# Substitutions in a minibinder against a polymerase beta nucleotidyltransferase domain-containing protein

The target is a polymerase beta nucleotidyltransferase domain-containing protein, or possibly one domain of it.

Target sequence: MINENEKQIIITWAKKFNVRELFVFGSSLEKGSDANDIDLAVRGISPGDFFDFQGKLLRFLSKPVDVINLANKSGFTEAIEKNGVKIYEHTA

Starting binder sequence: SRRKARRVFIETVASVLKHFGVGAREARRIAEEIWEKEIKDLSEEEVDEVFDEIAAAAKEIIEQ

In silico complex, binder last:
């Protein structure tokens, strides 16, 4: 699972990039798991800003980060939305 | 650390290349080659500047 420090870093950057929603999925949700990667999915980030956002997370977190942009619907993105845990949502 | 800088560089460049249609194995191979030839001897500050330049270039291309 991701720890509180990691969560706060992720939320800080999500706010700076005007992300609408951010989900944790995959092995990052497993209780007692020592997952080596952080798996995230985001909605509402501009396509042009996505790689800057990913790069910031990679630089500021101590683990590899995999970020999926939910802009294009697929069976995979629908599964993330159904089974992932939303840890950030913009409340405007 | 130099190991983290290499990992972050390769993952970022490969992610951008994959967005533009390069296969995952080739995107990683290209990123590794650029690291070895151009990036590995740069200071940490210079590597951070390269990251920002890559992100800005990708944004410009995507937003055309």
């Amino acid at each position: 699972m991701i720890n509180e420090n990691e969560k706060q870093i992720i939320i800080t950057w999500a706010k700076k990039f005007n992300v609408r929603e951010l989900f944790v999925f995959g092995s990052s949700l497993e209780k007692g798991s020592d997952a080596n990667d952080i798996d995230l999915a985001v909605r509402g980030i501009s396509p042009g800003d996505f790689f800057d956002f990913q790069g910031k997370l990679l630089r500021f977190l101590s683990k590899p980060v995999d970020v999926i942009n939910l802009a294009n619907k697929s069976g995979f993105t629908e599964a993330i939305e159904k089974n992932g845990v939303k840890i950030y949502e913009h409340t405007a | 650390s130099r190991r983290k800088a290499r990992r972050v560089f390769i993952e970022t460049v490969a992610s951008v290349l994959k967005h533009f249609g390069v296969g995952a194995r080739e995107a990683r191979r290209i990123a590794e080659e650029i690291w070895e030839k151009e990036i590995k001897d740069l200071s940490e500050e210079e590597v951070d500047e390269v990251f920002d330049e890559i992100a800005a270039a990708a944004k410009e291309i995507i937003e055309q």

Every structure here is predicted, and every verdict on binding is computed from those structures rather than measured.

1. Is leucine in place of binder Lys4, with glutamine in place of Asp48, a predicted gain, loss, or wash? A loss against the reference, meaning the best design so far, here the starting binder. Lys4 hydrogen-bonds to the backbone of target Arg59 and Leu61, and Asp48 forms a salt bridge with that arginine. The variant has no reliable pose, so losing these polar links is only a plausible cause.

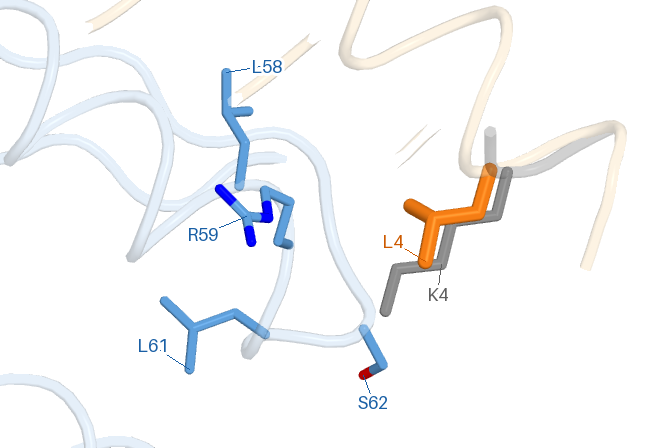
Leucine (orange) in place of binder Lys4 (gray), overlaid on the reference pose, with target Leu58, Arg59, Leu61 and Ser62 in blue. Here and below, any dashes link polar atoms that lie close in one sampled model; the text follows the consensus of the predictions, so the two can differ.

2. Is leucine in place of binder Lys4, on its own, expected to help or harm binding? It harms, and the binder again cannot be placed with confidence. Leucine has no amine to offer the target's backbone carbonyls, which suggests that the lysine's hydrogen bonds help anchor the binder's first helix.

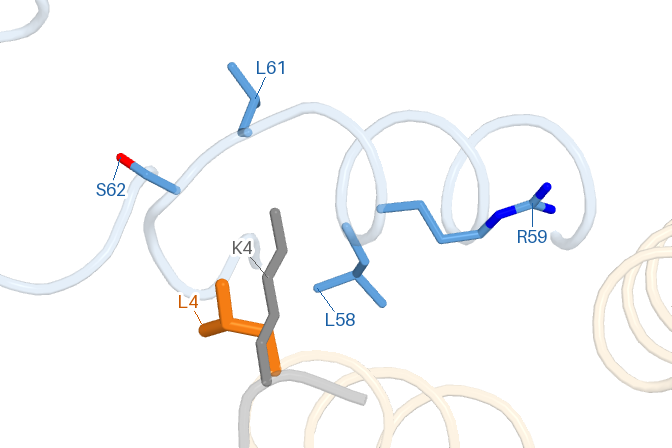
Leucine in place of binder Lys4, overlaid on the reference pose, near target Arg59 and Leu61.

3. Does glutamate in place of binder Asp52, with glutamine in place of Glu63, disrupt the modelled association? Yes, it does. In the reference, binder Asp52 forms salt bridges with target Lys56 and Arg59, while Glu63 rests on target Gly48 near the like-charged Asp49. Keeping one charge and removing a repulsion sounds harmless, but the new pose is too uncertain to show what goes amiss.

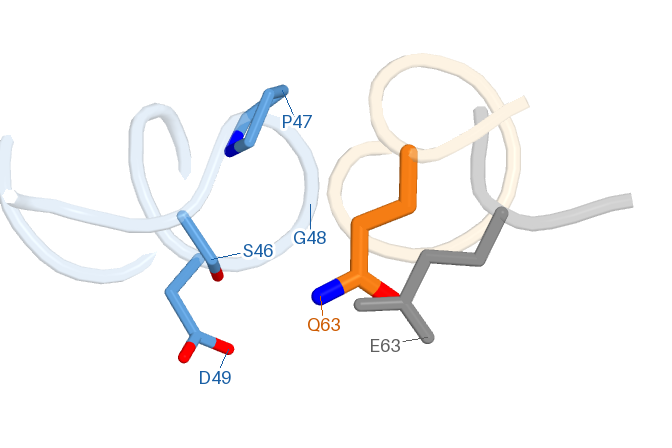
Glutamine in place of binder Glu63, overlaid on the reference pose, near target Gly48 and Asp49.

4. A quick check on arginine in place of binder Lys59 and lysine in place of Glu63: gain, loss, or wash? A predicted loss. Lys59 lies against target Gly48 and pairs with target Asp49. Both new side chains could attract that aspartate, yet no dependable pose emerges, so complementary charge alone appears insufficient.

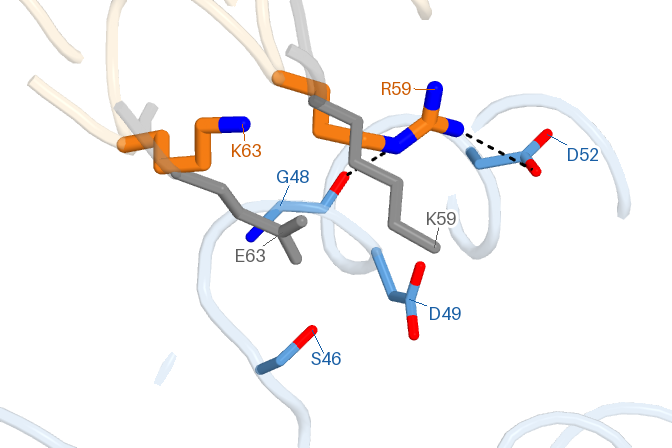
Arginine and lysine in place of binder Lys59 and Glu63, near target Gly48, Asp49 and Asp52.

5. Does glutamine in place of binder Asp48, with glutamate in place of Ile62, help or harm predicted binding? It harms, leaving the pose unresolved. Ile62 covers target Pro47, Gly48 and Phe51, a largely nonpolar patch where a carboxylate would probably be costly to bury. Glutamine also cannot keep the salt bridge to target Arg59, so either substitution could be responsible.

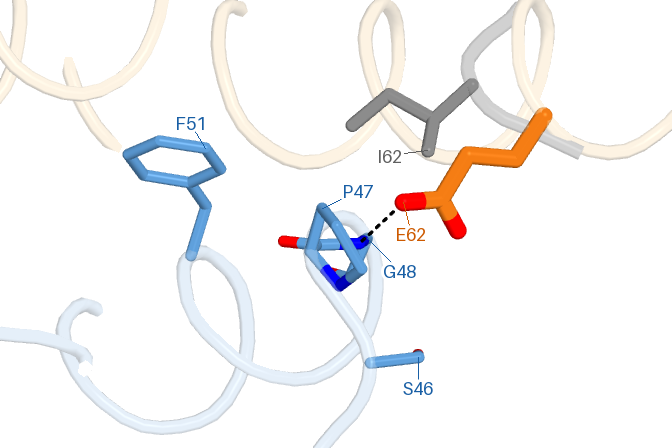
Glutamate in place of binder Ile62, near target Pro47, Gly48 and Phe51.

6. Does isoleucine in place of binder Val8 disrupt association with the target? Yes, association is predicted to suffer. Val8 nestles against target Leu58 and Arg59, whereas the variant finds no convincing placement. Isoleucine is just as nonpolar and only one carbon larger, hinting at little spare room here.

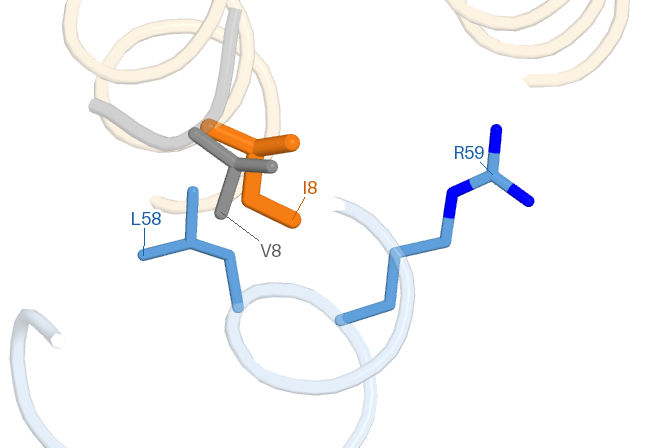
Isoleucine in place of binder Val8, near target Leu58 and Arg59.

7. Aspartate in place of binder Glu11, plus tyrosine in place of Glu38: gain, loss, or wash? A computed wash, so the reference stays. The shorter acid still leans on target Leu58. Position 38, in the binder's second helix, makes no lasting contact with the target as either residue, which fits the unchanged result.

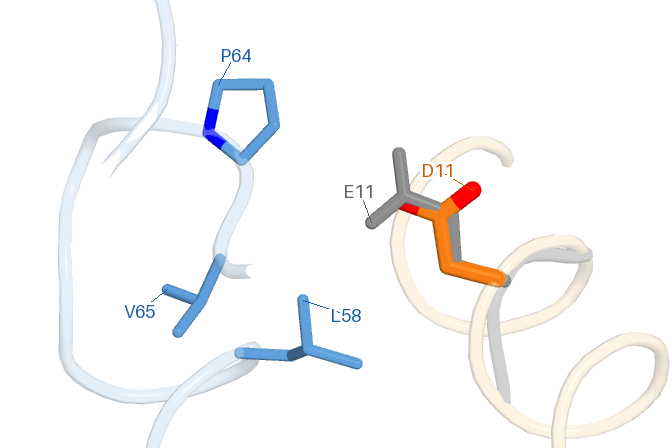
Aspartate in place of binder Glu11, near target Leu58, Pro64 and Val65.

8. Put plainly, does asparagine in place of binder Glu11, with glutamate in place of Asp48, help or harm? It harms predicted binding. The original residues meet target Leu58 and Arg59 respectively, but the variant's contacts cannot be assigned reliably. The cause could be the lost charge at position 11, the longer reach at position 48, or both.

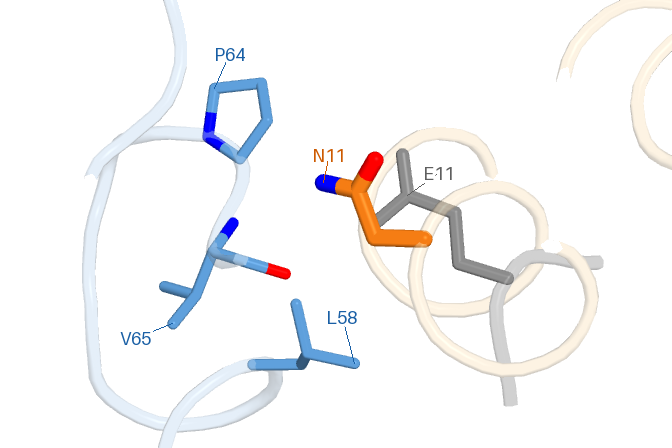
Asparagine in place of binder Glu11, near target Leu58, Pro64 and Val65.

9. Does isoleucine in place of binder Val16, with tyrosine in place of His19, disrupt association? No, predicted association is greatly promoted, and this design becomes the reference. Both positions keep their contact with target Phe51, and the tyrosine also reaches target Pro47. The larger side chains probably cover this nonpolar patch more fully, though their contributions cannot be separated.

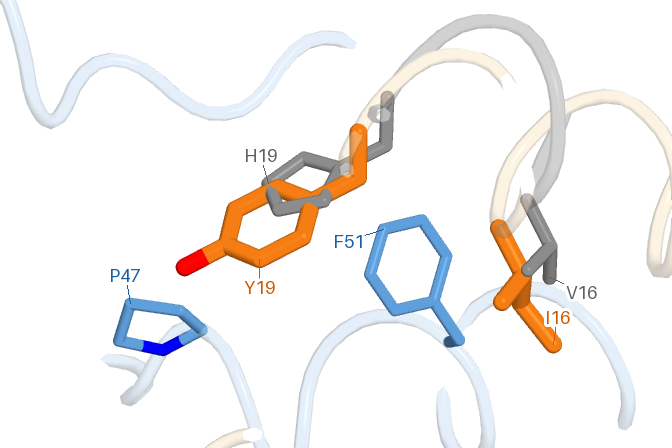
Isoleucine and tyrosine in place of binder Val16 and His19, near target Pro47 and Phe51.

10. Is isoleucine in place of the binder's own Phe51 a gain, loss, or wash? A predicted gain, and it is carried forward. The old ring lies against target Arg59, which isoleucine only grazes. Elsewhere, binder Ala55 now meets target Phe51, and binder Asp52 approaches the like-charged target Asp52. A smaller side chain may let the third helix settle differently, but these contacts do not clearly explain the gain.

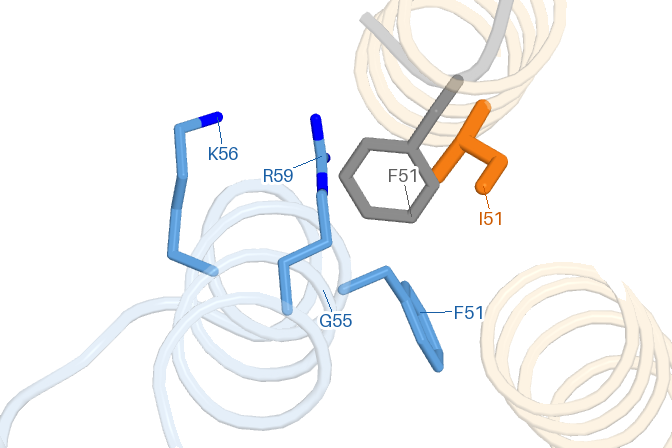
Isoleucine in place of binder Phe51, near target Phe51, Gly55, Lys56 and Arg59.

11. Does methionine in place of binder Ile16, with glycine in place of Glu63, help or harm modelled binding? It harms it greatly. Methionine still touches target Phe51, glycine removes the like charge near target Asp49, and binder Glu11 gains contact with target Leu58. None of that explains the drop. Glycine may loosen the helix, or flexible methionine may fit less snugly.

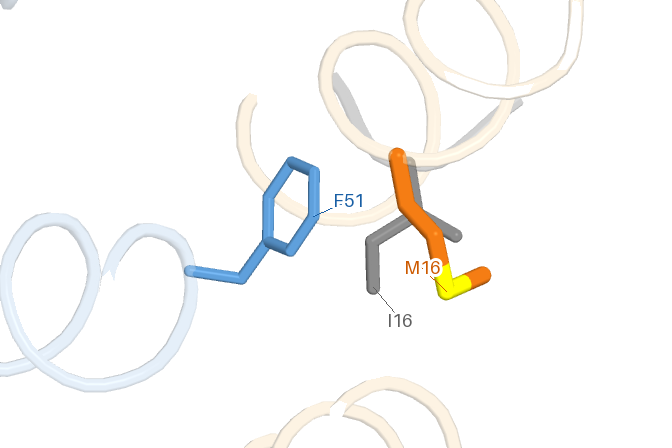
Methionine in place of binder Ile16, near target Phe51.

12. Does aspartate in place of binder Glu11, with phenylalanine in place of Thr12, disrupt association? No, association is predicted to improve, and both enter the reference. The old residues only skim the target. Now Asp11 meets target Leu58, and Phe12 spreads over target Phe51, Gly55 and Leu58. Binder Asp48 and Ile51 gain contacts with target Arg59, while binder Ser15 and Ala55 stop packing against target Phe51. The ring probably fills the space that glycine leaves open. It is the likelier contributor, since Asp11 is part of the wash in trial 7, but it is not tested alone.

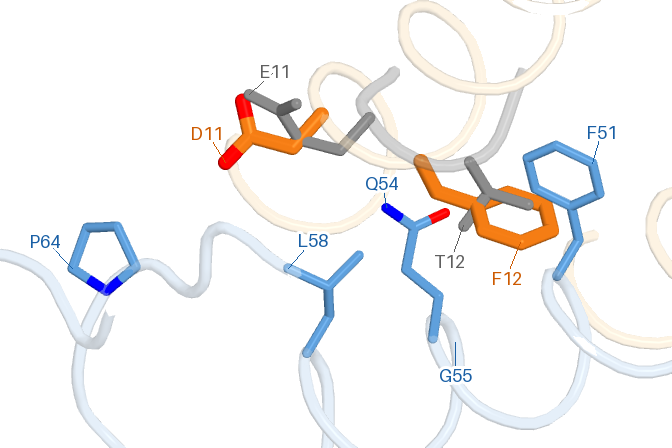
Aspartate and phenylalanine in place of binder Glu11 and Thr12, near target Phe51, Gly55 and Leu58.

13. A quick check on asparagine in place of binder Arg7 and serine in place of Glu63: gain, loss, or wash? A large predicted loss. Arg7 lies along target Pro64 and Glu63 sits near target Asp49, but neither shorter replacement holds a contact. Binder Lys4 also stops packing against target Arg59. Arginine's reach may matter, although serine could share the blame.

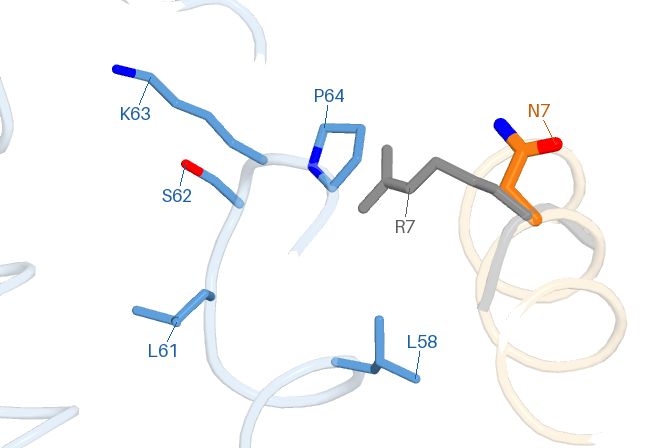
Asparagine in place of binder Arg7, near target Ser62, Lys63 and Pro64.

14. Is glutamine in place of binder Asp11, with tyrosine in place of Phe12, expected to help or harm binding? It harms. Glutamine trades contact with target Leu58 for a hydrogen bond to the backbone of target Val65. Tyrosine keeps the ring's contacts and adds a hydrogen bond to the backbone of target Phe51. These bonds may fail to repay the cost of stripping water from polar groups.

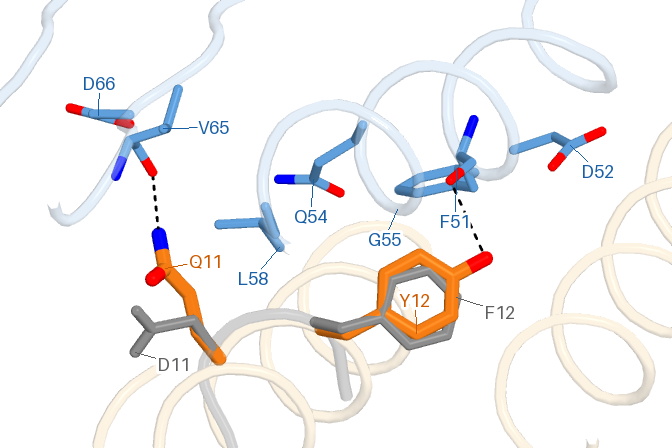
Glutamine and tyrosine in place of binder Asp11 and Phe12, near target Phe51, Gly55, Leu58 and Val65.

15. Does leucine in place of binder Phe12, with serine in place of Lys59, disrupt the modelled association? Yes, severely. Leucine retains target Leu58 but misses target Phe51 and Gly55. Serine hydrogen-bonds to the backbone of target Gly48 and Phe51 but gives up the salt bridge to target Asp49. Other contacts shift too, with binder Arg7 moving from target Pro64 to Ser62. The lost ring coverage and charge pairing plausibly outweigh the new contacts.

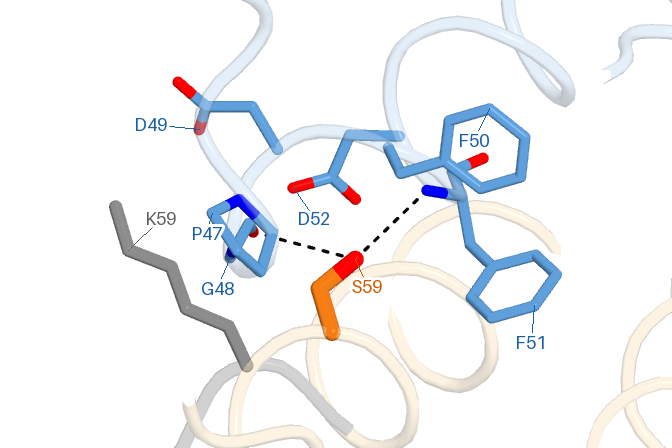
Serine in place of binder Lys59, near target Gly48, Asp49 and Phe51.

16. Phenylalanine in place of binder Asp48, plus tyrosine in place of Glu63: gain, loss, or wash? A large computed loss. Tyrosine removes the like charge near target Asp49, touches target Gly48 and hydrogen-bonds to target Ser46. Phenylalanine still touches target Arg59, but the hydrogen bond there disappears, as does packing on that arginine by binder Lys4 and Ile51. Disturbing this cluster may cost more than the tyrosine offers.

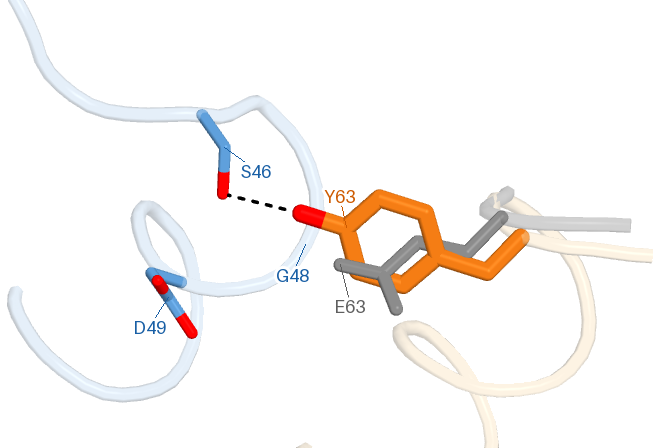
Tyrosine in place of binder Glu63, near target Ser46, Gly48 and Asp49.

17. Put plainly, does glutamine in place of binder Arg7, with lysine in place of Tyr19, help or harm? It harms predicted binding badly. Glutamine loses target Pro64, while lysine keeps contact with target Phe51 but brings a charged chain where a ring lay. Binder Lys4 and Ile51 also lose their hold on target Arg59. Both ends of the first helix may therefore be compromised.

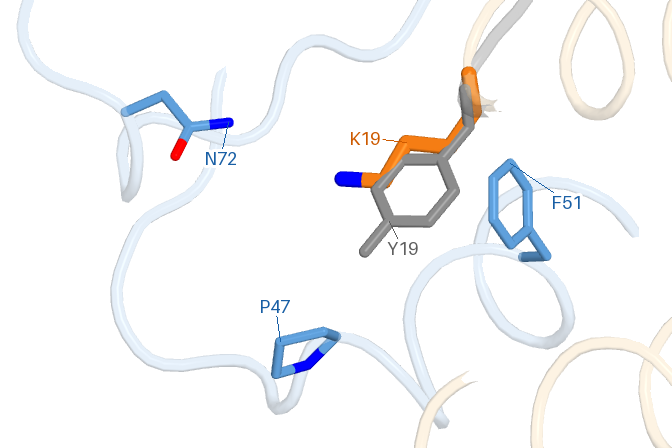
Lysine in place of binder Tyr19, near target Pro47, Phe51 and Asn72.

18. Does methionine in place of binder Val8, with valine in place of Glu63, disrupt association? Yes, predicted association falls sharply, and no trustworthy pose remains. Methionine may crowd the spot where Val8 meets target Leu58 and Arg59, in keeping with trial 6. The new valine removes a like charge near target Asp49, but it suits helices less well than glutamate and may add to the loss.

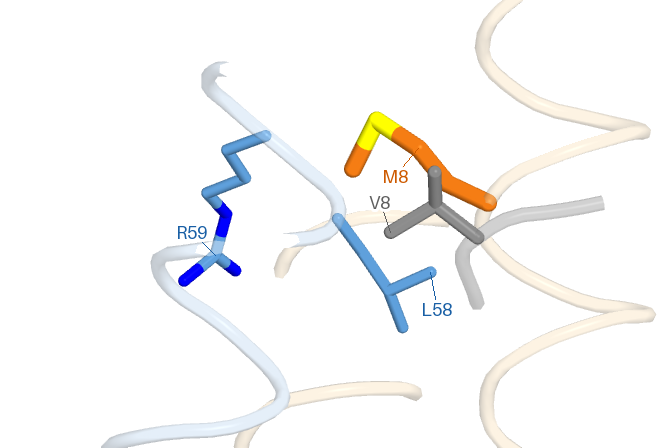
Methionine in place of binder Val8, near target Leu58 and Arg59.

The best design overall is the reference from trial 12, which carries Asp11, Phe12, Ile16, Tyr19 and Ile51. Its interface is modelled with confidence, and its predicted binding is far better than that of the starting binder.

Final binder sequence: SRRKARRVFIDFVASILKYFGVGAREARRIAEEIWEKEIKDLSEEEVDEVIDEIAAAAKEIIEQ

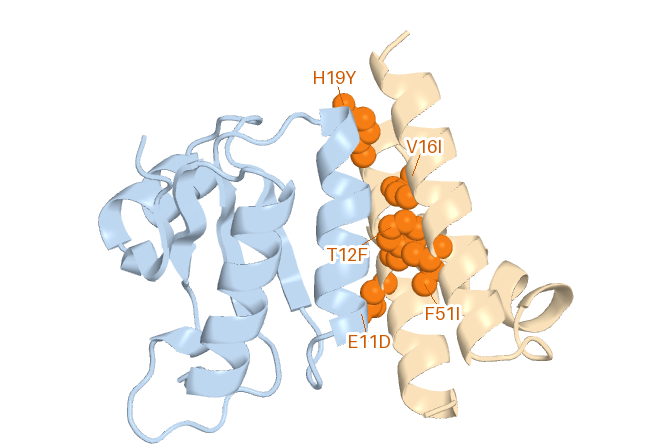
The final complex, with the target in pale blue, the binder in pale orange and the side chains that differ from the start as orange spheres.

The predictions favor a binder whose first and third helices cover the target's nonpolar surface at Pro47, Gly48, Phe51, Gly55 and Leu58. On the binder, that means aromatic rings at positions 12 and 19, isoleucine at 16 and 62, a compact valine at 8, and isoleucine rather than phenylalanine at 51. Around this core, they favor keeping binder Lys4 on the backbone of target Arg59 and Leu61, Arg7 along target Pro64, an acid at 11 beside target Leu58, and Ser15 bonded to target Gln54. Binder Asp48 and Asp52 suit the basic patch formed by target Lys56 and Arg59, and binder Lys59 pairs with target Asp49.

The predictions disfavor leucine at binder position 4 and extra bulk at 8. Less certainly, because the evidence comes from paired substitutions, they also disfavor shortening Arg7, replacing Phe12, Asp48, Asp52 or Lys59, and putting a charge at 19 or 62. Every trial that replaces binder Glu63 also fares worse, always alongside another substitution, so the predictions favor leaving it alone despite the like charge nearby.